Designing a minibinder against the sulfur carrier protein ThiS

The surface this binder covers on ThiS, a sulfur carrier protein from a Bacteroidota bacterium, is a patch of mostly nonpolar beta strands, bordered by polar and charged residues and leading into the C-terminal tail. The binder is a 93-residue miniprotein.

Target sequence: MIEVDVNQQRHSIEDGTTLENLLVKLMPQGTVGIAVALNDVVVPRSQWSTTHLAHNDKVLLIRATRGG

Starting binder sequence: SNEMDITISKEEYELLKELARKQGKNEIAFVAPIGDEGYIFFAEKEDNGVLTLKAVNKKLPDIKAKIIEETDEGVRFRILNADVLAPYLRYAQ

In silico complex, binder last:
Amino acid sequence: MIEVDVNQQRHSIEDGTTLENLLVKLMPQGTVGIAVALNDVVVPRSQWSTTHLAHNDKVLLIRATRGG
Amino acid sequence: SNEMDITISKEEYELLKELARKQGKNEIAFVAPIGDEGYIFFAEKEDNGVLTLKAVNKKLPDIKAKIIEETDEGVRFRILNADVLAPYLRYAQ
């Protein structure tokens, strides 16, 4: 188990977790329109499945909703 | 219409402002849903309430936007030149 911060909240996750694994778990409504930064570096969607999380990583997740 | 509205929760907007500050940008950042992906933009400048926003990756054109509503629940942005994004939009069936 490793610990990471997601939007400044602590989460305990399994070793070997990728950004994609984390997002699927945290975003039950899907990941459309989500932007991700890992340790203050933007991570494009194409890299989520190959980006592994480490202990004390900082993840920023932002969902923008289209419409009013 | 050449306009598109985007809403970000207040909590996430504040986190985006902190990210922009750490990057040495203005304190204004924005996310647009383009296709299946969200793209982060940082404000380059503001002129008469209109933000010129540049995407973090340089594949997207600059956008012009205004903050039209800011409440404890969220921040609503209005993109004023949404037509520039049309080549990058995908519509799910």

At the center of the patch are the target's Ala35, Ala37, Val42, Leu60, Ile62 and Ala64, with Asp40 and Arg45 at the rim. The binder's first strand pairs with the target's tail at Thr65 and Gly67, its first helix lies across target Leu60 and Ile62, and its second and third strands cover the area around target Ala35.

Nothing here is measured in a lab: every structure and every effect is a computer prediction. Each round makes one or more swaps in the binder and is compared with the baseline, the best design so far.

Round 1. Histidine goes in place of Glu12 in the first helix, where the glutamate rests against target Ile62 and hydrogen-bonds to the backbone of target Arg63. The swap is expected to enhance affinity and enters the baseline. His12 keeps both contacts and also packs against Arg63, while binder Leu15 now reaches Ile62. The flat ring probably fits this spot more snugly than a flexible, charged side chain.

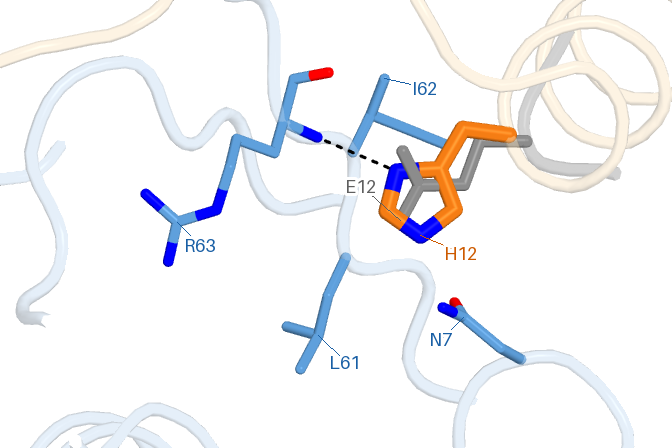
Histidine (orange) in place of binder Glu12 (gray), with target Asn7, Leu61, Ile62 and Arg63 in blue. Throughout, dashed lines are the polar contacts of just the one model drawn; the discussion ignores those that don't recur across predictions.

Round 2. This round puts leucine in place of Ile8, valine in place of Leu15 and threonine in place of Pro33. Ile8, in the first strand, touches target Ala64; Leu15, in the first helix, meets target Asn7, Gln8, Leu60 and Ile62; Pro33, in the second strand, lies against target Ala64 and Arg66. Computed binding goes down sharply, and the baseline stands. The binder can no longer be placed reliably on the target. Disturbing several nonpolar contacts at once may be the cause, but no single swap can be blamed.

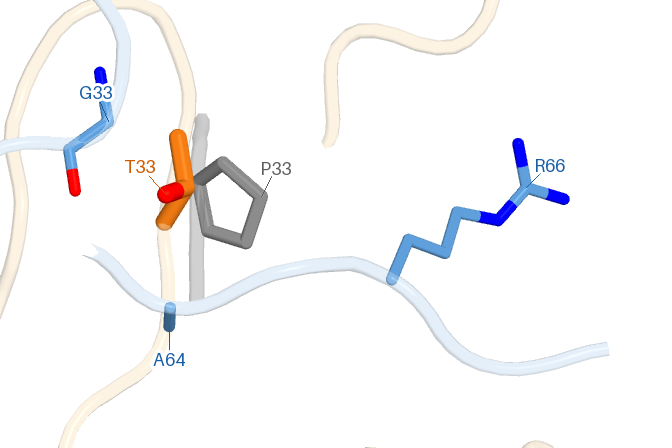
Threonine in place of binder Pro33, with target Gly33, Ala64 and Arg66.

Round 3. Arginine in place of Pro33 changes only the residue lying against target Ala64 and Arg66. The design is predicted to bind far worse and is dropped. Arg33 touches target Val32, Gly33 and Ala64, but not Arg66. Binder Met4 and Ile6 also lose Arg66, and binder Asp5 loses its backbone hydrogen bond to target Gly67, although a few contacts form elsewhere. A long, positive side chain near the target's own arginine plausibly displaces the tail.

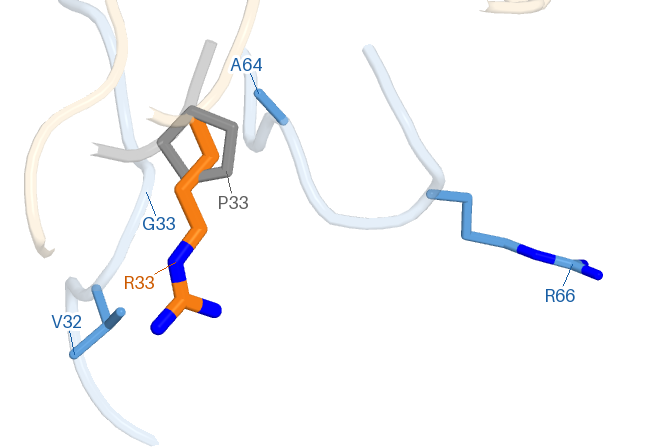
Arginine in place of binder Pro33, with target Val32, Gly33, Ala64 and Arg66.

Round 4. Serine goes in place of Ala55, a fourth-strand residue with no lasting target contact. Computed binding is about the same, and the baseline keeps alanine. The serine also stays off the target, so its hydroxyl presumably has nothing to add to the interface.

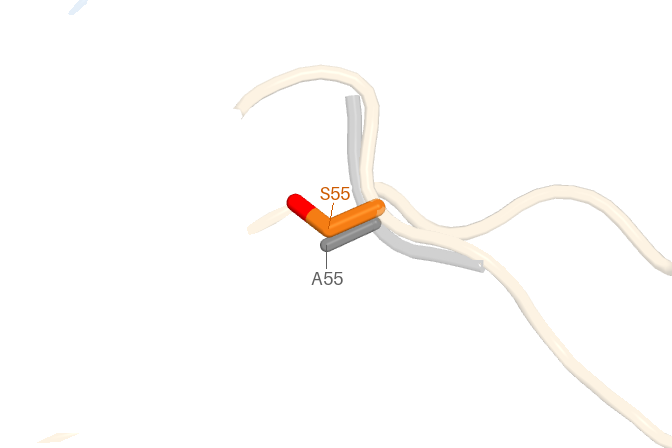
Serine in place of binder Ala55, with no target residue near enough to draw.

Round 5. The swaps are asparagine in place of Ile8, alanine in place of Leu16 and lysine in place of Leu19. Ile8 touches target Ala64, while in the first helix Leu16 covers target Ile62 and Leu19 meets target Asp40 and Leu60. Together they are expected to reduce affinity greatly, and none is kept. No dependable bound arrangement emerges. The likely cost is the loss of nonpolar cover, since two side chains turn polar and the third shrinks, though their shares cannot be separated.

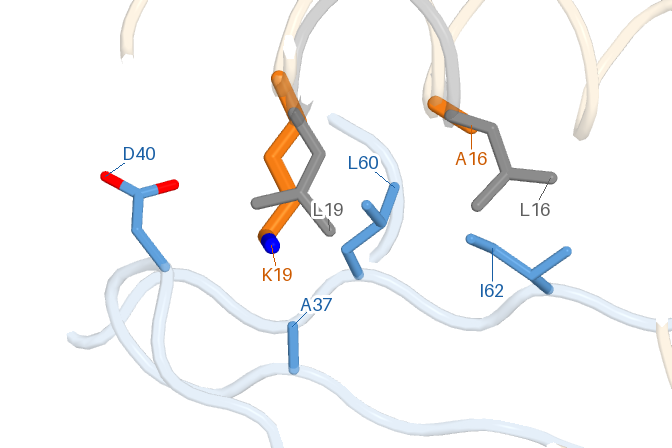
Lysine in place of binder Leu19 and alanine in place of binder Leu16, with target Ala37, Asp40, Leu60 and Ile62.

Round 6. Glutamine goes in place of His12, whose contacts are packing against target Ile62 and Arg63 and a hydrogen bond to the Arg63 backbone. This is expected to hurt badly, so histidine stays. Gln12 retains the hydrogen bond and Ile62 but gives up the packing against Arg63. Binder Ile8 also loses target Ala64, and binder Leu15 loses Ile62. Glutamate, glutamine and histidine all make the hydrogen bond, which suggests that histidine's advantage lies in the shape of its ring.

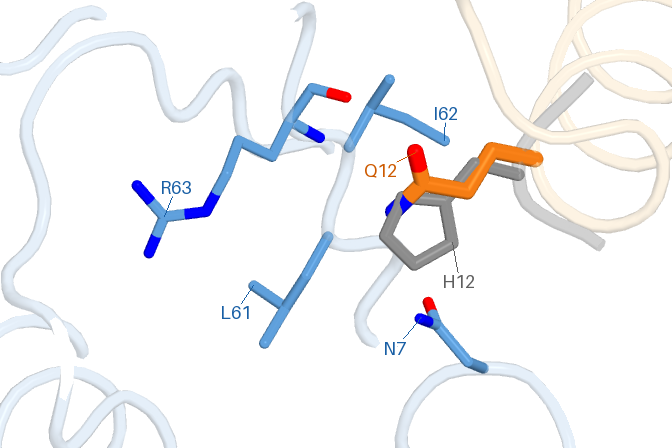
Glutamine in place of binder His12, with target Asn7, Leu61, Ile62 and Arg63.

Round 7. Glutamate in place of Ala86 alters a second-helix position that does not engage the target. Predicted affinity hardly moves, and the swap is set aside. Glu86 finds no target partner either, which probably explains why the added charge matters so little.

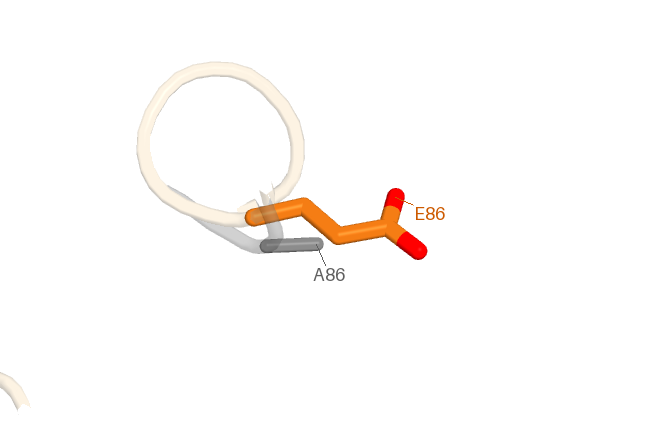
Glutamate in place of binder Ala86, with no target residue close enough to show.

Round 8. In the first helix, aspartate goes in place of Glu11, which only grazes target Asn7. Computed binding holds level, and the baseline is unchanged. The shorter Asp11 makes no persistent contact, so that glancing touch seems to be worth little.

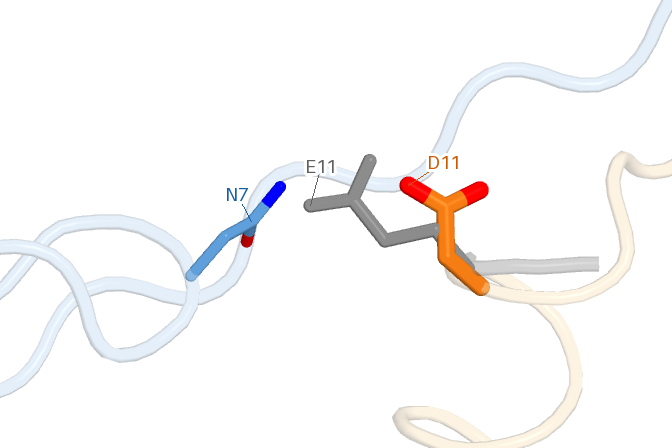
Aspartate in place of binder Glu11, with target Asn7.

Round 9. This round combines isoleucine in place of Pro33, glutamine in place of Glu37 and asparagine in place of Arg76. Pro33 touches target Ala64 and Arg66; Glu37, in the third strand, lies against target Arg45 and hydrogen-bonds to its backbone; Arg76, in the sixth strand, touches target Gly68. The design is predicted to bind about as well as the baseline and is not adopted. Ile33 keeps proline's contacts and adds target Gly33 and Thr65, plus a hydrogen bond from its backbone to Arg66. Gln37 loses its hydrogen bond, and Asn76 leaves the target. Gains and losses may cancel, but in this company position 33 accepts another nonpolar residue.

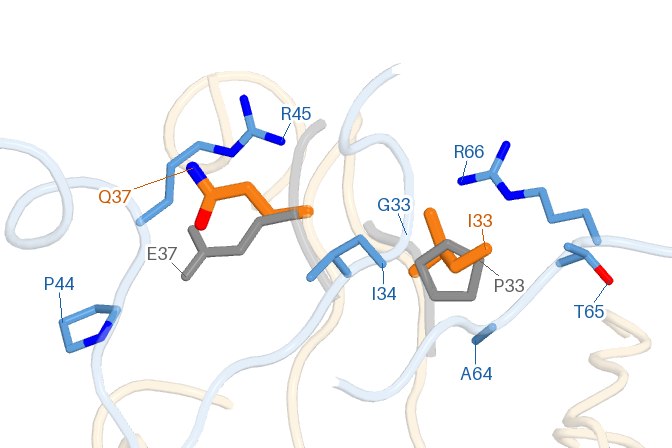
Isoleucine in place of binder Pro33 and glutamine in place of binder Glu37, with target residues including Gly33, Arg45, Ala64 and Arg66.

Round 10. Aspartate goes in place of Thr7, a first-strand residue that pairs backbone to backbone with target Thr65 and also hydrogen-bonds to the backbone of target Gly67. No real change in affinity is expected, and threonine remains. Asp7 loses the bond to Gly67 but preserves the pairing, which appears to be the more important interaction.

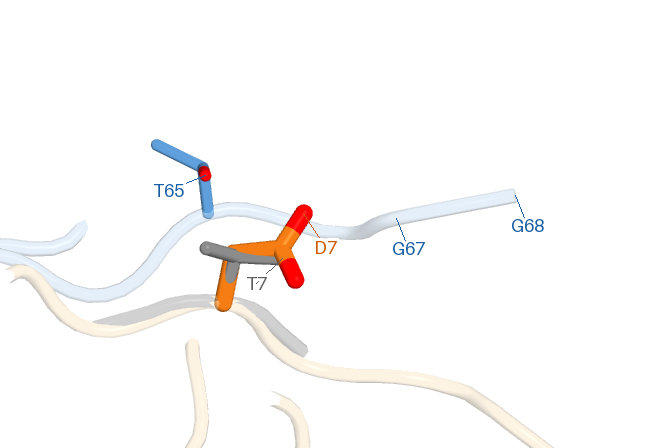
Aspartate in place of binder Thr7, with target Thr65, Gly67 and Gly68.

Round 11. Next comes tryptophan in place of Ile8, the first-strand residue resting on target Ala64. Computed binding goes down steeply, and the swap is discarded. Trp8 lies against target Ile62 instead. The backbone hydrogen bonds from binder Asp5 and Thr7 to target Gly67 and Thr65 disappear, as does the contact between binder Ile6 and target Arg66. The large indole probably cannot fit where isoleucine sits and pries the strand away from the tail.

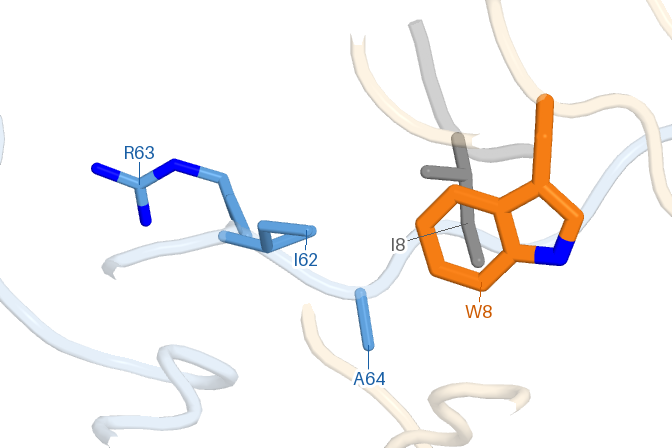
Tryptophan in place of binder Ile8, with target Ile62, Arg63 and Ala64.

Round 12. Asparagine in place of Thr7 revisits the residue bonded to target Thr65 and Gly67. Predicted binding is essentially unchanged, as is the baseline. Like aspartate, Asn7 keeps only the backbone pairing with Thr65. An unfavorable approach between binder Lys22 and target Lys58 also disappears, without evident benefit. Position 7 again seems to work mainly through its backbone.

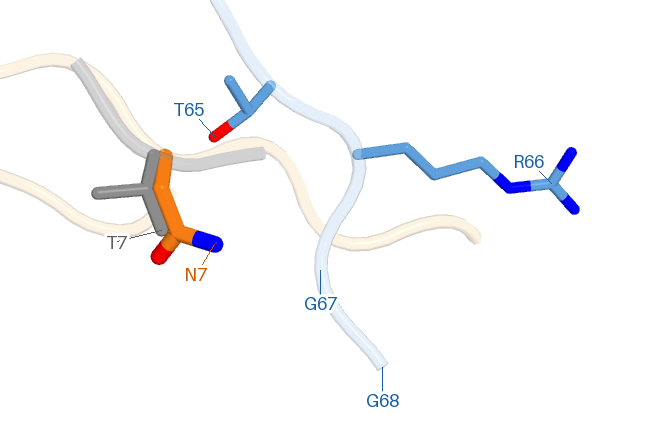
Asparagine in place of binder Thr7, with target Thr65, Arg66, Gly67 and Gly68.

Round 13. Alanine goes in place of Arg76, which touches the target's last residue, Gly68. The swap is expected neither to help nor to hurt and is not retained. Ala76 has no stable target contact, suggesting that touching the very tip of the tail contributes little.

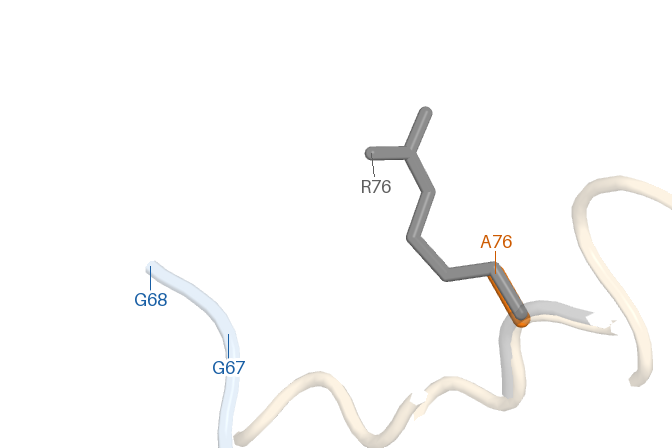
Alanine in place of binder Arg76, with target Gly67 and Gly68.

Round 14. Methionine goes in place of Phe30, a second-strand residue without a lasting target contact. Computed binding goes up, and Met30 joins His12 in the baseline. The methionine does not engage the target either, and binder Asp36 loses its backbone hydrogen bond to target Gly33. The contacts do not explain this gain.

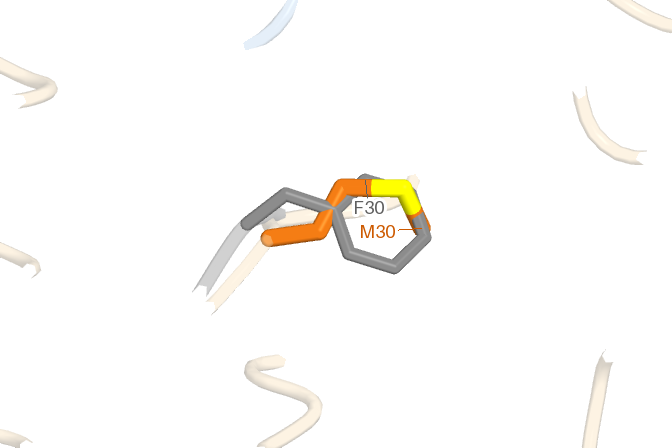
Methionine in place of binder Phe30, with no target residue near enough to draw.

Round 15. The swaps are leucine in place of Met4, glutamine in place of His12 and aspartate in place of Glu37. Met4, in the first strand, lies along target Arg66; His12 contacts target Ile62 and Arg63; Glu37 touches target Arg45 and bonds to its backbone. The design is predicted to bind worse, and the baseline stands. Leu4 only brushes Arg66, Gln12 again loses the packing against Arg63, and Asp37 trades the hydrogen bond for a salt bridge with Arg45. Round 6 makes glutamine the leading suspect, although the other swaps have no separate test.

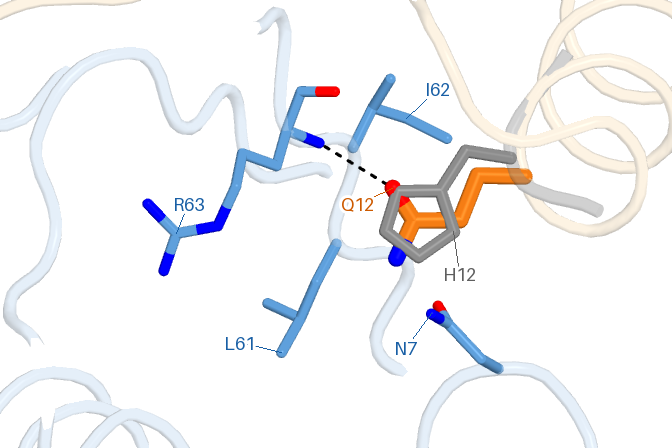
Glutamine in place of binder His12, shown with target Asn7, Leu61, Ile62 and Arg63.

Round 16. This round puts tyrosine in place of Ala32, proline in place of Gly35 and phenylalanine in place of Ile40. Ala32, in the second strand, has no regular target contact; Gly35, in a loop, grazes target Val32; Ile40, in the third strand, touches target Ala35. The combination is expected to enhance affinity, and all three swaps are kept. Phe40 spreads across target Ala35, Val36, Ala37, Val42 and Ile62, whereas Tyr32 stays off the target and Pro35 only skims target Thr31 and Val32. The backbones of binder Ile34 and Asp36 gain hydrogen bonds to target Gly33 and Thr31, respectively. Fuller cover of the nonpolar patch and a stiffer loop are both plausible reasons, but no swap can be credited alone.

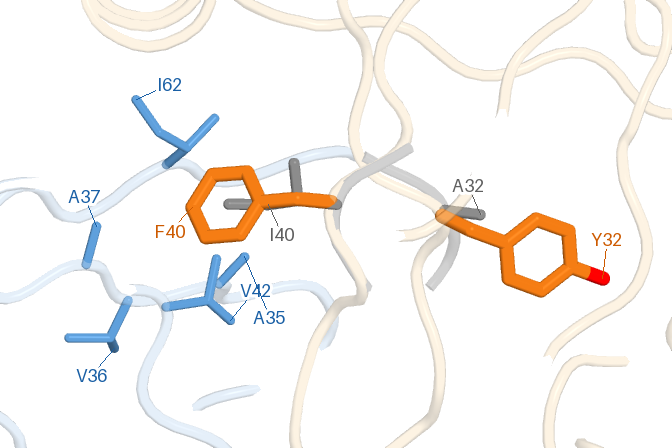
Phenylalanine in place of binder Ile40 and tyrosine in place of binder Ala32, with target Ala35, Val36, Ala37, Val42 and Ile62.

The best design is that of round 16, carrying His12, Met30, Tyr32, Pro35 and Phe40. It is predicted to bind far better than the starting design, and its interface is modelled with confidence.

Final binder sequence: SNEMDITISKEHYELLKELARKQGKNEIAMVYPIPDEGYFFFAEKEDNGVLTLKAVNKKLPDIKAKIIEETDEGVRFRILNADVLAPYLRYAQ

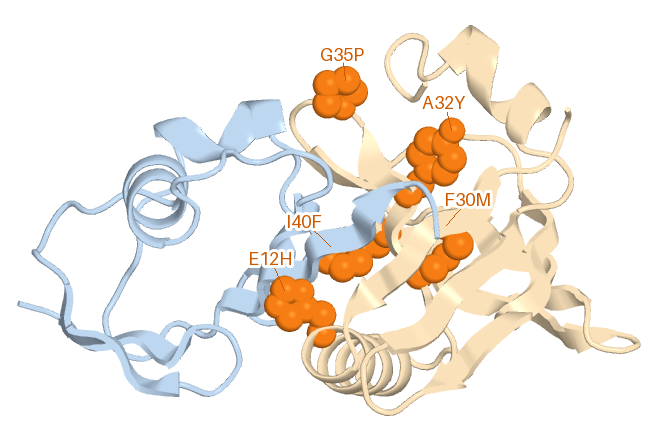
The final complex, with the target in pale blue, the binder in pale orange and the side chains that differ from the start as orange spheres.

Against ThiS, the predictions favor close nonpolar cover of the central patch together with backbone pairing along its edges. Binder Ile8, Leu15, Leu16, Leu19, Val31 and Phe40 supply the cover, with the aromatic residue at 40 supported only as part of a combination. Binder Asp5 and Thr7 pair with the target's tail, while binder Ile34, Glu37 and Gly38 pair with the target's stretch from Thr31 to Ile34. Binder position 12 favors histidine, which both packs and hydrogen-bonds, and position 33 appears to suit a nonpolar residue such as proline or isoleucine. At the rim, binder Lys22 and Asp36 form modelled salt bridges with target Asp40 and Arg45, though their value is untested. Methionine is favored at binder position 30 for reasons the contacts leave open.

The predictions argue against great bulk at binder position 8, arginine at 33, glutamine at 12, and shrinking or making polar several of the covering residues at once. They are largely indifferent to the swaps tried at binder positions 7, 11, 55, 76 and 86, where the side chain is peripheral or away from the target.